The target is an FAD/NAD(P)-binding domain-containing protein from Pseudomonadota: MSVNPSRKHLVLLGAGRAHMQVLGSLARQGSGNLAITLVAPHPYYIESAMLAAYVAGDCALDELRLPIDRLVERSGAAFVPAHVIALDPDGRRVQLSSGDALPYDVLSINLEPAVERERIEQAMPGARANALFTHPLEAFVQLWPQLRALAAQRALQVAVVGDDVSAVELAMAAAHAVAAPHGSRVTLVAGEAPLLAEPPSALQRRLLARLKSLNVTVLHDRCAGIDAGVMQLASGATLACDAPLLATGGGTPGWLAQAGLLADEAGAPLVNERLQSDSHRQIFIVPTDAPAEVGPVLDANLRTAVAGGNFRKAPTEPPRLRLLSCGGGHAIAAWGPLGLEGREVGHWKDRRDRRQLAALFAA

The starting design is a 74-residue minibinder: SEEDEAADFRIAQRFVRENIRYYEDNYNPGGAEPSEELREEWRKFYREFIDFMEELYEDMGNNPRIRRLIDALR

Predicted complex (target, then binder):
Amino acid sequence: MSVNPSRKHLVLLGAGRAHMQVLGSLARQGSGNLAITLVAPHPYYIESAMLAAYVAGDCALDELRLPIDRLVERSGAAFVPAHVIALDPDGRRVQLSSGDALPYDVLSINLEPAVERERIEQAMPGARANALFTHPLEAFVQLWPQLRALAAQRALQVAVVGDDVSAVELAMAAAHAVAAPHGSRVTLVAGEAPLLAEPPSALQRRLLARLKSLNVTVLHDRCAGIDAGVMQLASGATLACDAPLLATGGGTPGWLAQAGLLADEAGAPLVNERLQSDSHRQIFIVPTDAPAEVGPVLDANLRTAVAGGNFRKAPTEPPRLRLLSCGGGHAIAAWGPLGLEGREVGHWKDRRDRRQLAALFAA
Amino acid sequence: SEEDEAADFRIAQRFVRENIRYYEDNYNPGGAEPSEELREEWRKFYREFIDFMEELYEDMGNNPRIRRLIDALR
Repeated sequence: MSVNPSRKHLVLLGAGRAHMQVLGSLARQGSGNLAITLVAPHPYYIESAMLAAYVAGDCALDELRLPIDRLVERSGAAFVPAHVIALDPDGRRVQLSSGDALPYDVLSINLEPAVERERIEQAMPGARANALFTHPLEAFVQLWPQLRALAAQRALQVAVVGDDVSAVELAMAAAHAVAAPHGSRVTLVAGEAPLLAEPPSALQRRLLARLKSLNVTVLHDRCAGIDAGVMQLASGATLACDAPLLATGGGTPGWLAQAGLLADEAGAPLVNERLQSDSHRQIFIVPTDAPAEVGPVLDANLRTAVAGGNFRKAPTEPPRLRLLSCGGGHAIAAWGPLGLEGREVGHWKDRRDRRQLAALFAA
Repeated sequence: SEEDEAADFRIAQRFVRENIRYYEDNYNPGGAEPSEELREEWRKFYREFIDFMEELYEDMGNNPRIRRLIDALR
């Protein structure tokens, strides 16, 4: 047996959808001359497309939170349960929460959005002590049943803070889940701008109608702080609130923003059409909100980074079809000005999500 | 499955009924001869609807019932 000095070490940071597709490809096609390590804090994949259905009570946790151990084993990757605390792109090393430094030849980053709790606390004093954050998803999915159990015992005043489609979907799901038997209410604290002005008017209209039918109050104000039992608003008003849920979008984790990669003003690394960092071509980064079609491109390009060849370009636009859960088996489908809604649409979304999830683990 | 394909086909049929046939039946209820501007709006909408049906076809695993539905729409 010979030791091959040309063997390359591929490190995957995060258990995102694209990395699950890469592991599936490795399981089917073999790793060749690669040594692969997957770094993530937990050995589970959580399907965010099913999160609202879970919150609404339409599916169980083990249907959207799947162990990845067999996929990792079949792919030949080593799994390292850790958080990343620093990246040294010039030295080609990743510093882990375990205290270890992990060297790499090729690095790939596919993370859920990060919520920087210190920055949130500065904007909304009291948030860390009093609010439930929707990220990281592992914590949120474990804590949500406790809130739902409280709503089963007494009426709660729930506030969802957020202004995008995901926050609206969560507000609808939560309202459905907590309404019975004590009449818990959900308020969506959406900020001063008109809610959902960017989506087509037909989708906006359907979403606003569903919020109304679920008795969700939409508040055009901004959360300025959170105390026990009350939310402070930027207008100076207060909102009674037993259960603040922070559904504000996350961003680039601090360790990545501070790594020294060429980045935009917000600290998000600049990424070319091939998913490579503009400044460090051995580093691949899956953009937040990347379409599912990115996975096969990432897989091909990671192999090219090791073996040589021509990189593929990632798709620039997502499919226009959107499916949103409204709770109780109801869903909205939208494509530009086109739409459908109802329980049959909800059944379609459920079939689609389960089919896509099963395909990730079929290898 | 055959059952899943049939359910997906019913979704496609609902899109046709609720988004194109409803539009056609109700867009010009007065029965007046449509202006050229109105006709161009209909042509644009129809082209976008066909584009949507092609995306739906792919999303539903290239379901042959949906292919036939698209072919009937042109």

Two binder helices lie against a site built mainly from target strands and a helix. Trp335, Leu338, Leu340 and Trp348 offer hydrophobic surface, while Arg320, Glu344, Arg351 and Arg352 supply charges. Throughout, three-digit positions belong to the target and lower ones to the binder. All structures and effects on binding here come from computational prediction, not measurement.

## Positions 10 and 15

Problem: Arg10 forms a salt bridge with Glu344, and Phe15 rests against Gly339, Leu340 and Trp348. What happens on mutating arginine 10 to tyrosine and phenylalanine 15 to tyrosine?

Solution: The pair is predicted to be strongly deleterious. No reliable binding pose emerges. Either the lost charge or a hydroxyl in hydrophobic surroundings could be responsible.

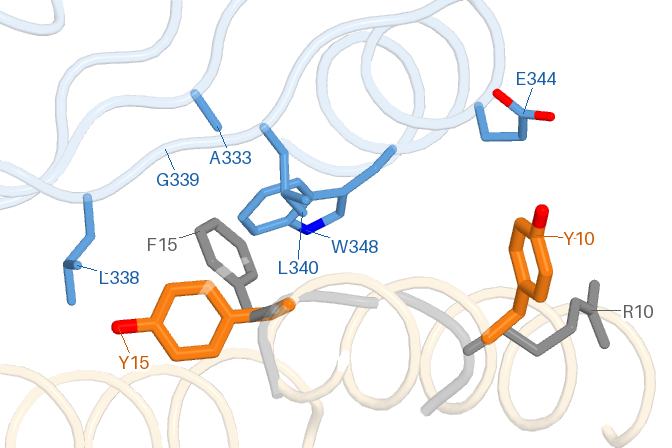
Arginine 10 and phenylalanine 15 to tyrosine near Leu340, Glu344 and Trp348, with old side chains gray, new ones orange and target residues blue. Each close-up shows one of several predicted models, with close polar atoms joined by dashes; only those that persist from model to model count as bonds in the text.

## Positions 15 and 45

Problem: Phe15 lies against Leu340 and Trp348, and Phe45 against Leu338. How do phenylalanine 15 to isoleucine and phenylalanine 45 to methionine fare?

Solution: The predicted effect is neutral. Ile15 meets Trp335 and Trp348, Met45 finds no lasting partner, and Tyr22 picks up Pro337 and Leu338. This new packing may offset polar contacts lost at Arg10, Arg14 and Asn19.

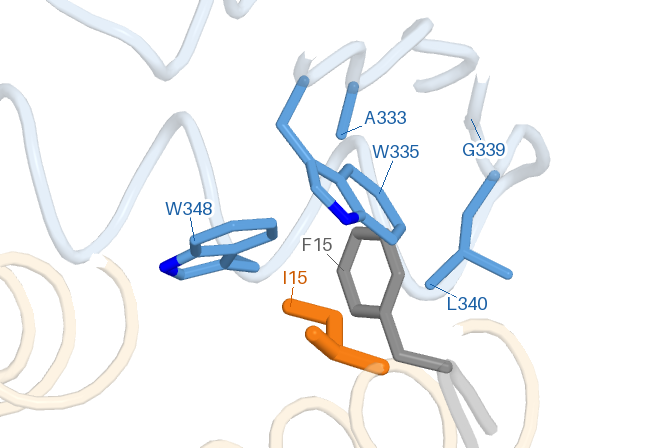
Phenylalanine 15 to isoleucine, with Trp335, Leu340 and Trp348.

## Positions 11, 45 and 48

Problem: Ile11 sits against Glu344, Val345 and Trp348, Phe45 touches Leu338, and Glu48 grazes Trp335. What follows from isoleucine 11 to alanine, phenylalanine 45 to methionine and glutamate 48 to glutamine?

Solution: These mutations are expected to reduce affinity sharply, and the binder's placement becomes uncertain. Since Met45 is tolerated in the previous design and Glu48 is peripheral, lost bulk at position 11 is the likeliest cause.

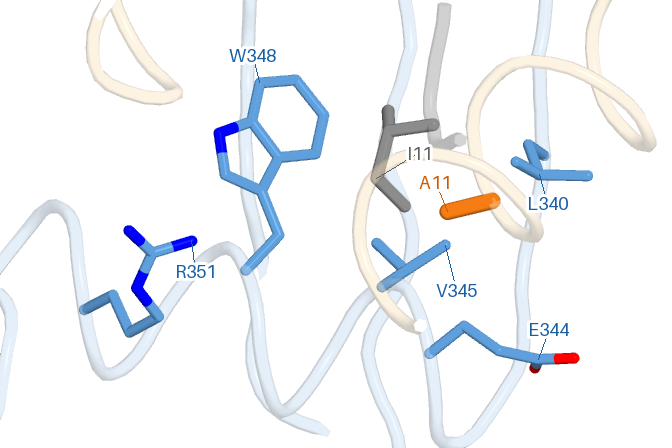
Isoleucine 11 to alanine, with Glu344, Val345 and Trp348.

## Positions 8, 52 and 59

Problem: Asp8 pairs with Arg351 and Asp59 with Arg352, while Phe52 contacts Trp335 and Leu338. What about aspartate 8 to valine, phenylalanine 52 to isoleucine and aspartate 59 to methionine?

Solution: The combination is predicted to be highly deleterious, with no dependable pose. Removing acids that face arginines plausibly hurts, though the missing ring may also matter.

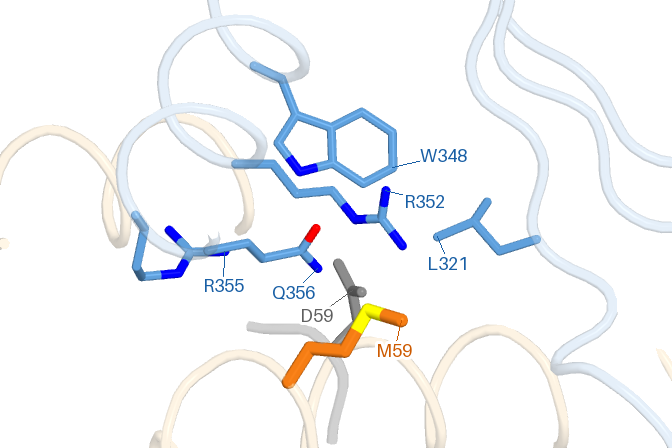
Aspartate 59 to methionine, overlaid on the earlier pose near Arg352 and Arg355.

## Positions 51 and 59

Problem: Asp51 only brushes Trp335, whereas Asp59 engages Arg352 and Arg355. What do aspartate 51 to tryptophan and aspartate 59 to phenylalanine do?

Solution: A large reduction in affinity is expected. Trp51 leans on Arg320, but Phe59 hardly reaches the target, and Asp4 leaves Arg351. The added packing apparently cannot replace the salt bridge to Arg352.

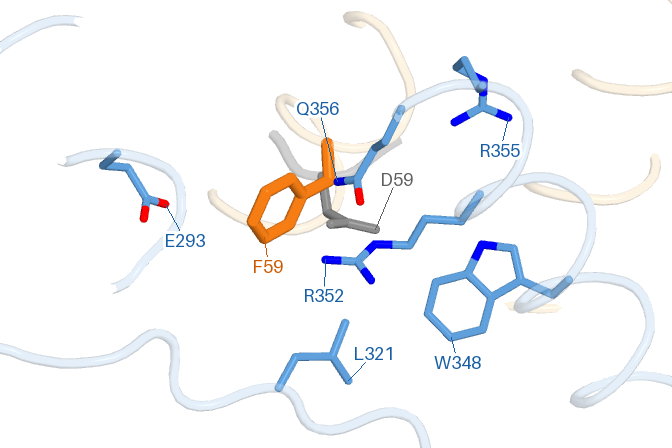
Aspartate 59 to phenylalanine, with Arg352 and Arg355.

## Positions 4 and 55

Problem: Asp4 touches Arg351, and Glu55 hydrogen-bonds to Trp335 and the backbone of Arg320 and Leu321. How does the design respond to aspartate 4 to methionine and glutamate 55 to leucine?

Solution: The change is predicted to be deleterious. Met4 still touches Arg351, and Leu55 meets Leu321 and Trp335. Leucine's side chain cannot hydrogen-bond, which may explain the decline even though Glu48 gains polar contacts nearby. Arg10 also loses its salt bridge.

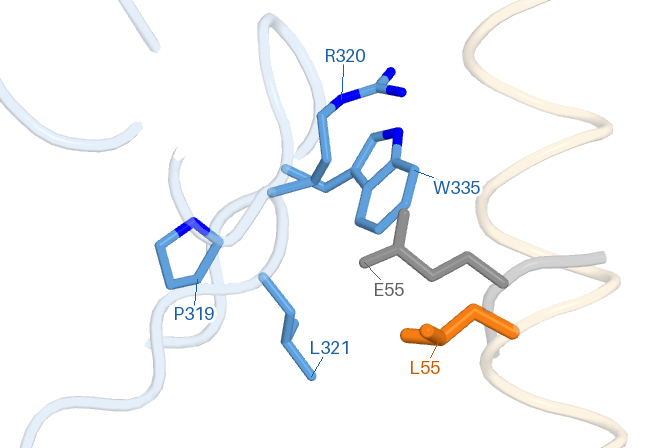
Glutamate 55 to leucine, with Arg320, Leu321 and Trp335.

## Positions 15, 18 and 48

Problem: Phe15 and Glu18 both contact Leu340, and Glu48 skims Trp335. What comes of phenylalanine 15 to asparagine, glutamate 18 to arginine and glutamate 48 to alanine?

Solution: Together they are expected to reduce affinity greatly, and no trustworthy pose is found. A small polar amide probably suits the hydrophobic surface around position 15 poorly, although its effect is not isolated.

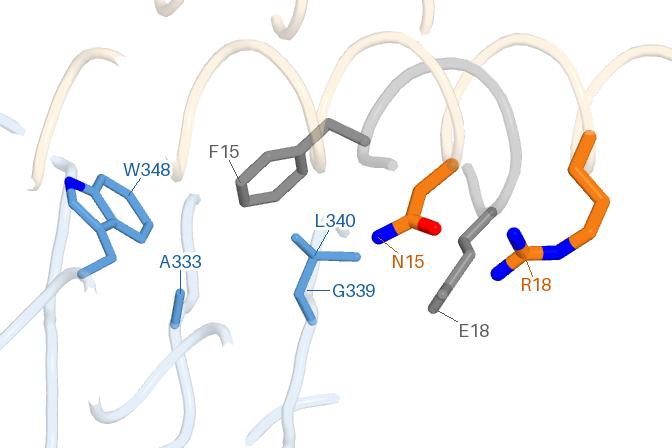
Phenylalanine 15 to asparagine and glutamate 18 to arginine, overlaid on the earlier pose near Leu340 and Trp348.

## Positions 19 and 49

Problem: Asn19 and Phe49 both touch Leu338, and Asn19 hydrogen-bonds to the Gly339 backbone. What is the effect of asparagine 19 to leucine with phenylalanine 49 to glycine?

Solution: This design is predicted to be beneficial and becomes the running best. Leu19 lies against Leu338, Gly49 scarcely contacts Trp335, and Asp4 gains a salt bridge to Arg351. Leucine may help by matching a hydrophobic neighbor and favoring the helix; the contacts suggest no direct benefit from glycine.

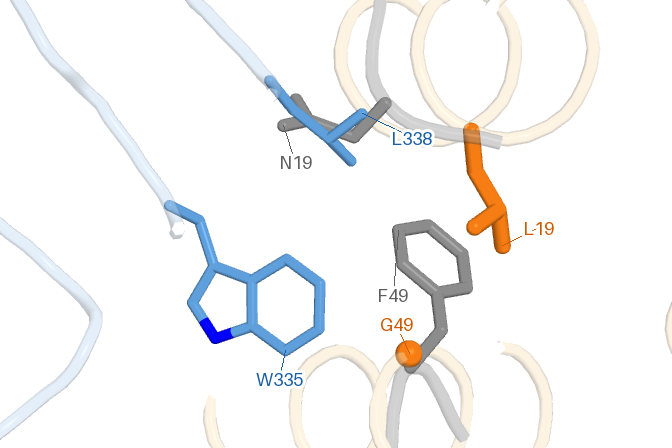
Asparagine 19 to leucine and phenylalanine 49 to glycine near Trp335 and Leu338, with the old binder overlaid on the new pose.

## Positions 15, 49 and 60

Problem: Phe15 now contacts Leu340 and Trp348, Gly49 grazes Trp335, and Met60 meets Trp348. Where do phenylalanine 15 to tryptophan, glycine 49 to phenylalanine and methionine 60 to phenylalanine lead?

Solution: They are expected to enhance affinity, and all three pass into the running best. Trp15 reaches Leu321, Ala333 through Trp335, Leu338 through Leu340, and Trp348. The restored Phe49 covers Trp335 and Leu338, while Phe60 stays on Trp348. Fuller hydrophobic packing probably explains the gain, but no single mutation can claim it.

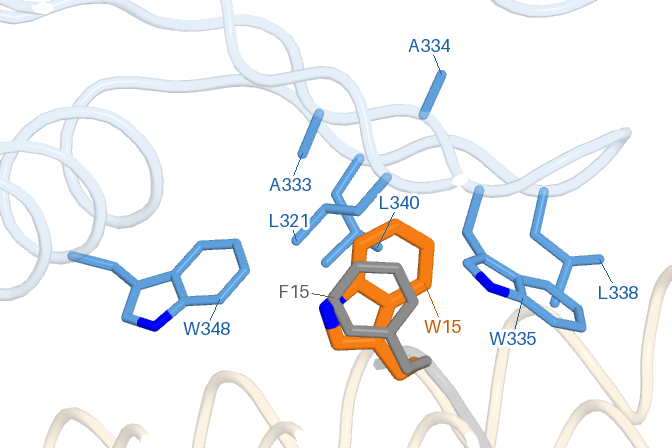
Phenylalanine 15 to tryptophan, with Leu321, Trp335, Leu340 and Trp348.

## Positions 15, 19 and 28

Problem: Trp15 spans the hydrophobic patch, Leu19 touches Leu338, and Asn28 sits in a loop without a steady partner. What of tryptophan 15 to phenylalanine, leucine 19 to valine and asparagine 28 to alanine?

Solution: The prediction is neutral. Phe15 retains Leu338, Leu340 and Trp348, Val19 keeps Leu338, and Ala28 remains free. Smaller hydrophobic residues seem sufficient, which cautions against crediting tryptophan alone for the preceding gain.

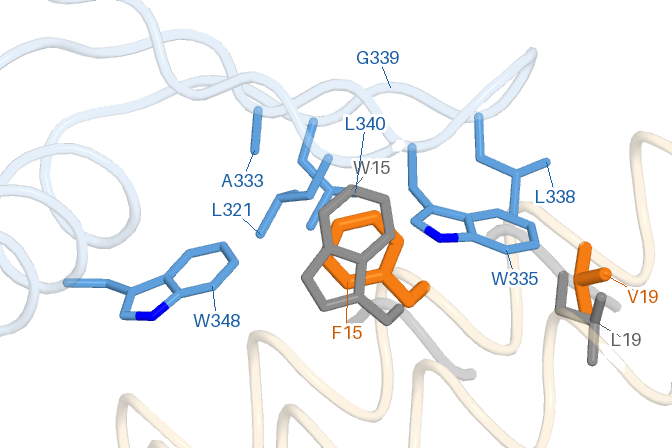
Tryptophan 15 to phenylalanine and leucine 19 to valine, with Leu338, Leu340 and Trp348.

## Positions 14, 18 and 22

Problem: Arg14 bonds to Glu344 and the Glu341 backbone, Glu18 touches Leu340, and Tyr22 covers Pro337 and Leu338. How do arginine 14 to lysine, glutamate 18 to histidine and tyrosine 22 to leucine perform?

Solution: Reduced affinity is expected. Lys14 keeps the salt bridge but loses the backbone bond, His18 adds one to Gly339, and Leu22 keeps its partners. These modest shifts do not clearly explain the result.

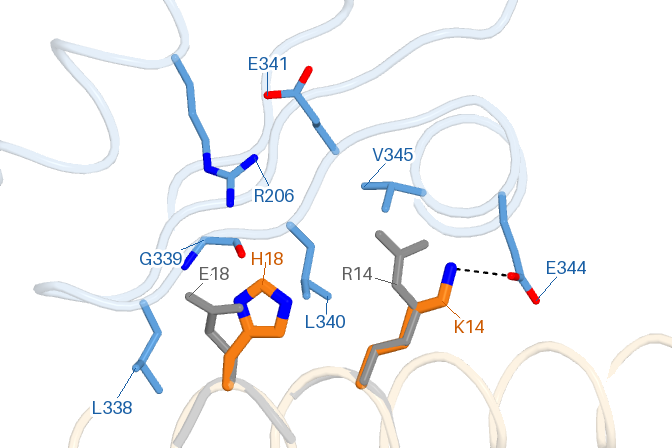
Arginine 14 to lysine and glutamate 18 to histidine, with Gly339, Glu341 and Glu344.

## Positions 48 and 52

Problem: In the running best, Glu48 pairs with Arg320 and touches Trp335, while Phe52 contacts Leu321 and Trp335. What results from glutamate 48 to methionine and phenylalanine 52 to methionine?

Solution: Predicted affinity is essentially unchanged. Both methionines rest on Trp335, and Met48 also reaches Pro319, so flexible nonpolar packing may compensate for the lost salt bridge.

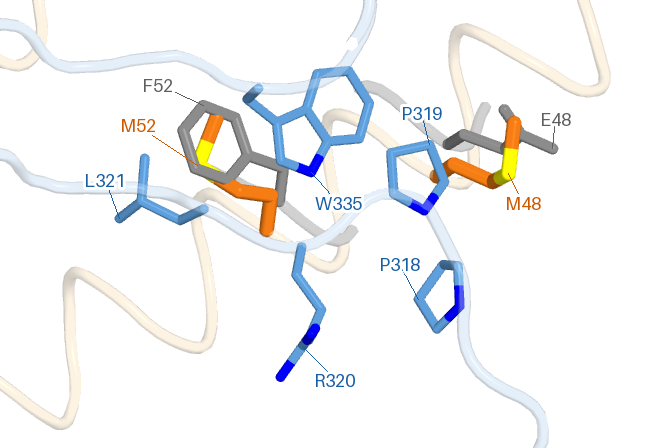
Glutamate 48 and phenylalanine 52 to methionine, with Pro319, Arg320 and Trp335.

## Positions 18 and 60

Problem: Glu18 lies on Leu340 and Phe60 on Trp348. What happens with glutamate 18 to serine and phenylalanine 60 to tyrosine?

Solution: These mutations are predicted to be neutral. Ser18 hydrogen-bonds to the Gly339 backbone, and Tyr60 both packs against and hydrogen-bonds to Trp348. Such bonds may gain little because they replace bonds to water.

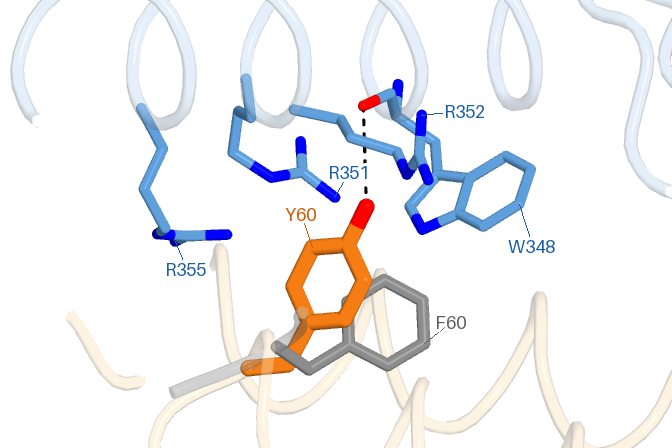
Phenylalanine 60 to tyrosine, with Trp348 and Arg352.

## Positions 22 and 59

Problem: Tyr22 contacts Pro337 and Leu338, and Asp59 forms a salt bridge with Arg352. How do tyrosine 22 to valine and aspartate 59 to glutamine compare?

Solution: Little change in affinity is expected. Val22 keeps both partners, while Gln59 hydrogen-bonds to Arg352 and preserves a backbone bond with Arg355. Given the earlier methionine and phenylalanine designs, position 59 seems to need polarity more than charge.

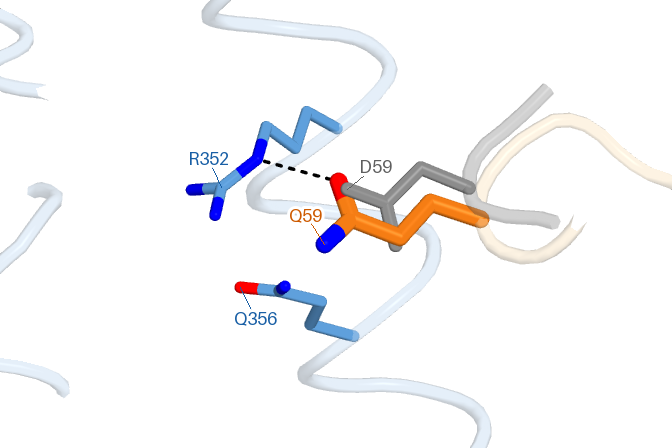
Aspartate 59 to glutamine, with Arg352 and Gln356.

## Positions 7, 15 and 48

Problem: Ala7 skims Glu344 and Arg351, Trp15 covers the hydrophobic patch, and Glu48 meets Arg320 and Trp335. What follows from alanine 7 to asparagine, tryptophan 15 to histidine and glutamate 48 to methionine?

Solution: The set is predicted to be severely deleterious, and the binder adopts a different pose. His15 touches Leu340 and hydrogen-bonds to Glu344, Met48 meets Leu321, Trp335 and Trp348, and Asn7 has no lasting contact. With Met48 tolerated earlier, the smaller, more polar histidine is the main suspect.

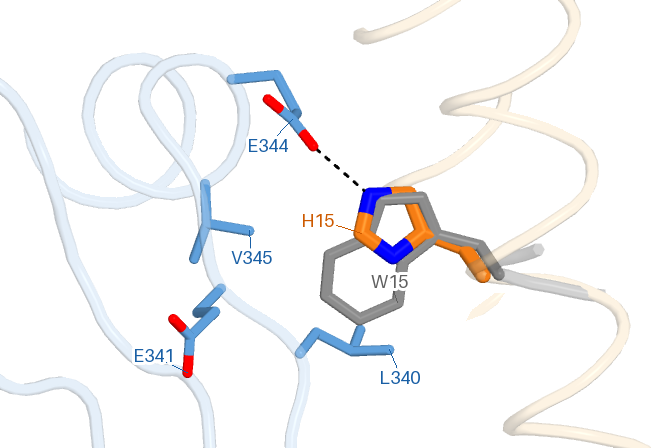
Tryptophan 15 to histidine near Leu340 and Glu344, with the old binder overlaid on the new pose.

## Positions 14, 56 and 60

Problem: Arg14 engages Leu340, Glu341 and Glu344, while Leu56 and Phe60 rest on Trp348. What about arginine 14 to aspartate, leucine 56 to tyrosine and phenylalanine 60 to alanine?

Solution: The net effect is predicted to be neutral. Asp14 keeps only Leu340, Tyr56 stays on Trp348, and Ala60 loses contact. The larger tyrosine and a new Glu18 bond to Gly339 may compensate, but the contacts leave this tolerance largely unexplained.

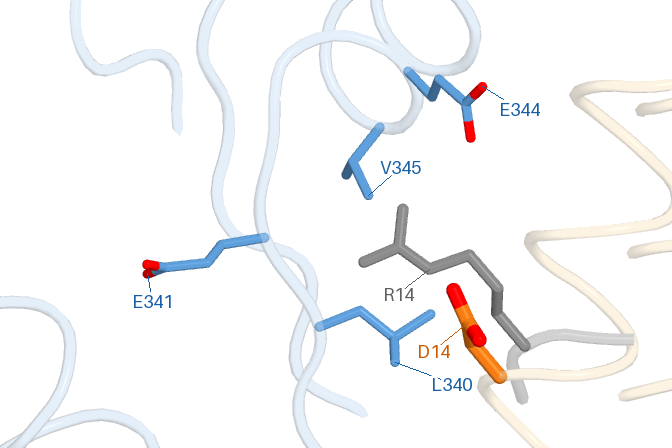
Arginine 14 to aspartate, with Leu340, Glu341 and Glu344.

## The overall best

The best design carries phenylalanine 15 to tryptophan, asparagine 19 to leucine and methionine 60 to phenylalanine. Its interface is confidently modelled, and its predicted binding far exceeds that of the start: SEEDEAADFRIAQRWVRELIRYYEDNYNPGGAEPSEELREEWRKFYREFIDFMEELYEDFGNNPRIRRLIDALR

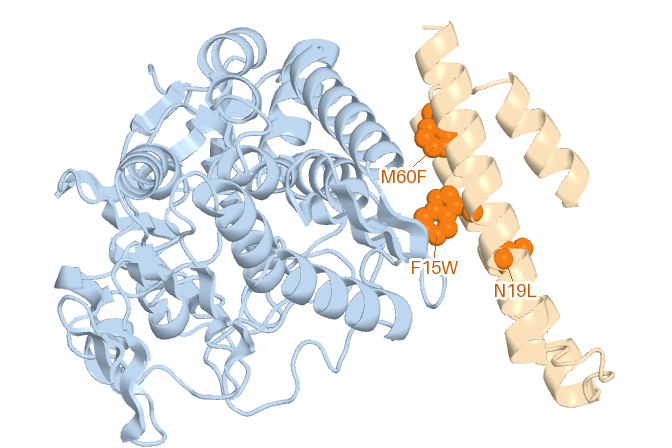
The final complex, with the target pale blue, the binder pale orange and side chains that differ from the start as orange spheres.

What, then, does this target want? The predictions favor a hydrophobic center on the first helix: isoleucine at 11, tryptophan or phenylalanine at 15 (isoleucine is tolerated in the starting design), and leucine or valine at 19. On the second helix, they favor nonpolar side chains at 45, 49, 52 and 56 to cover Trp335, Leu338 and Trp348, with more freedom at 60.

Around that center, the favored designs keep Asp8 opposite Arg351, glutamate at 55, and aspartate or glutamine at 59 opposite Arg352. The predictions discourage shrinking position 11, placing tyrosine, asparagine or histidine at 15, and making 55 or 59 hydrophobic, though each warning rests on mutations made in combination.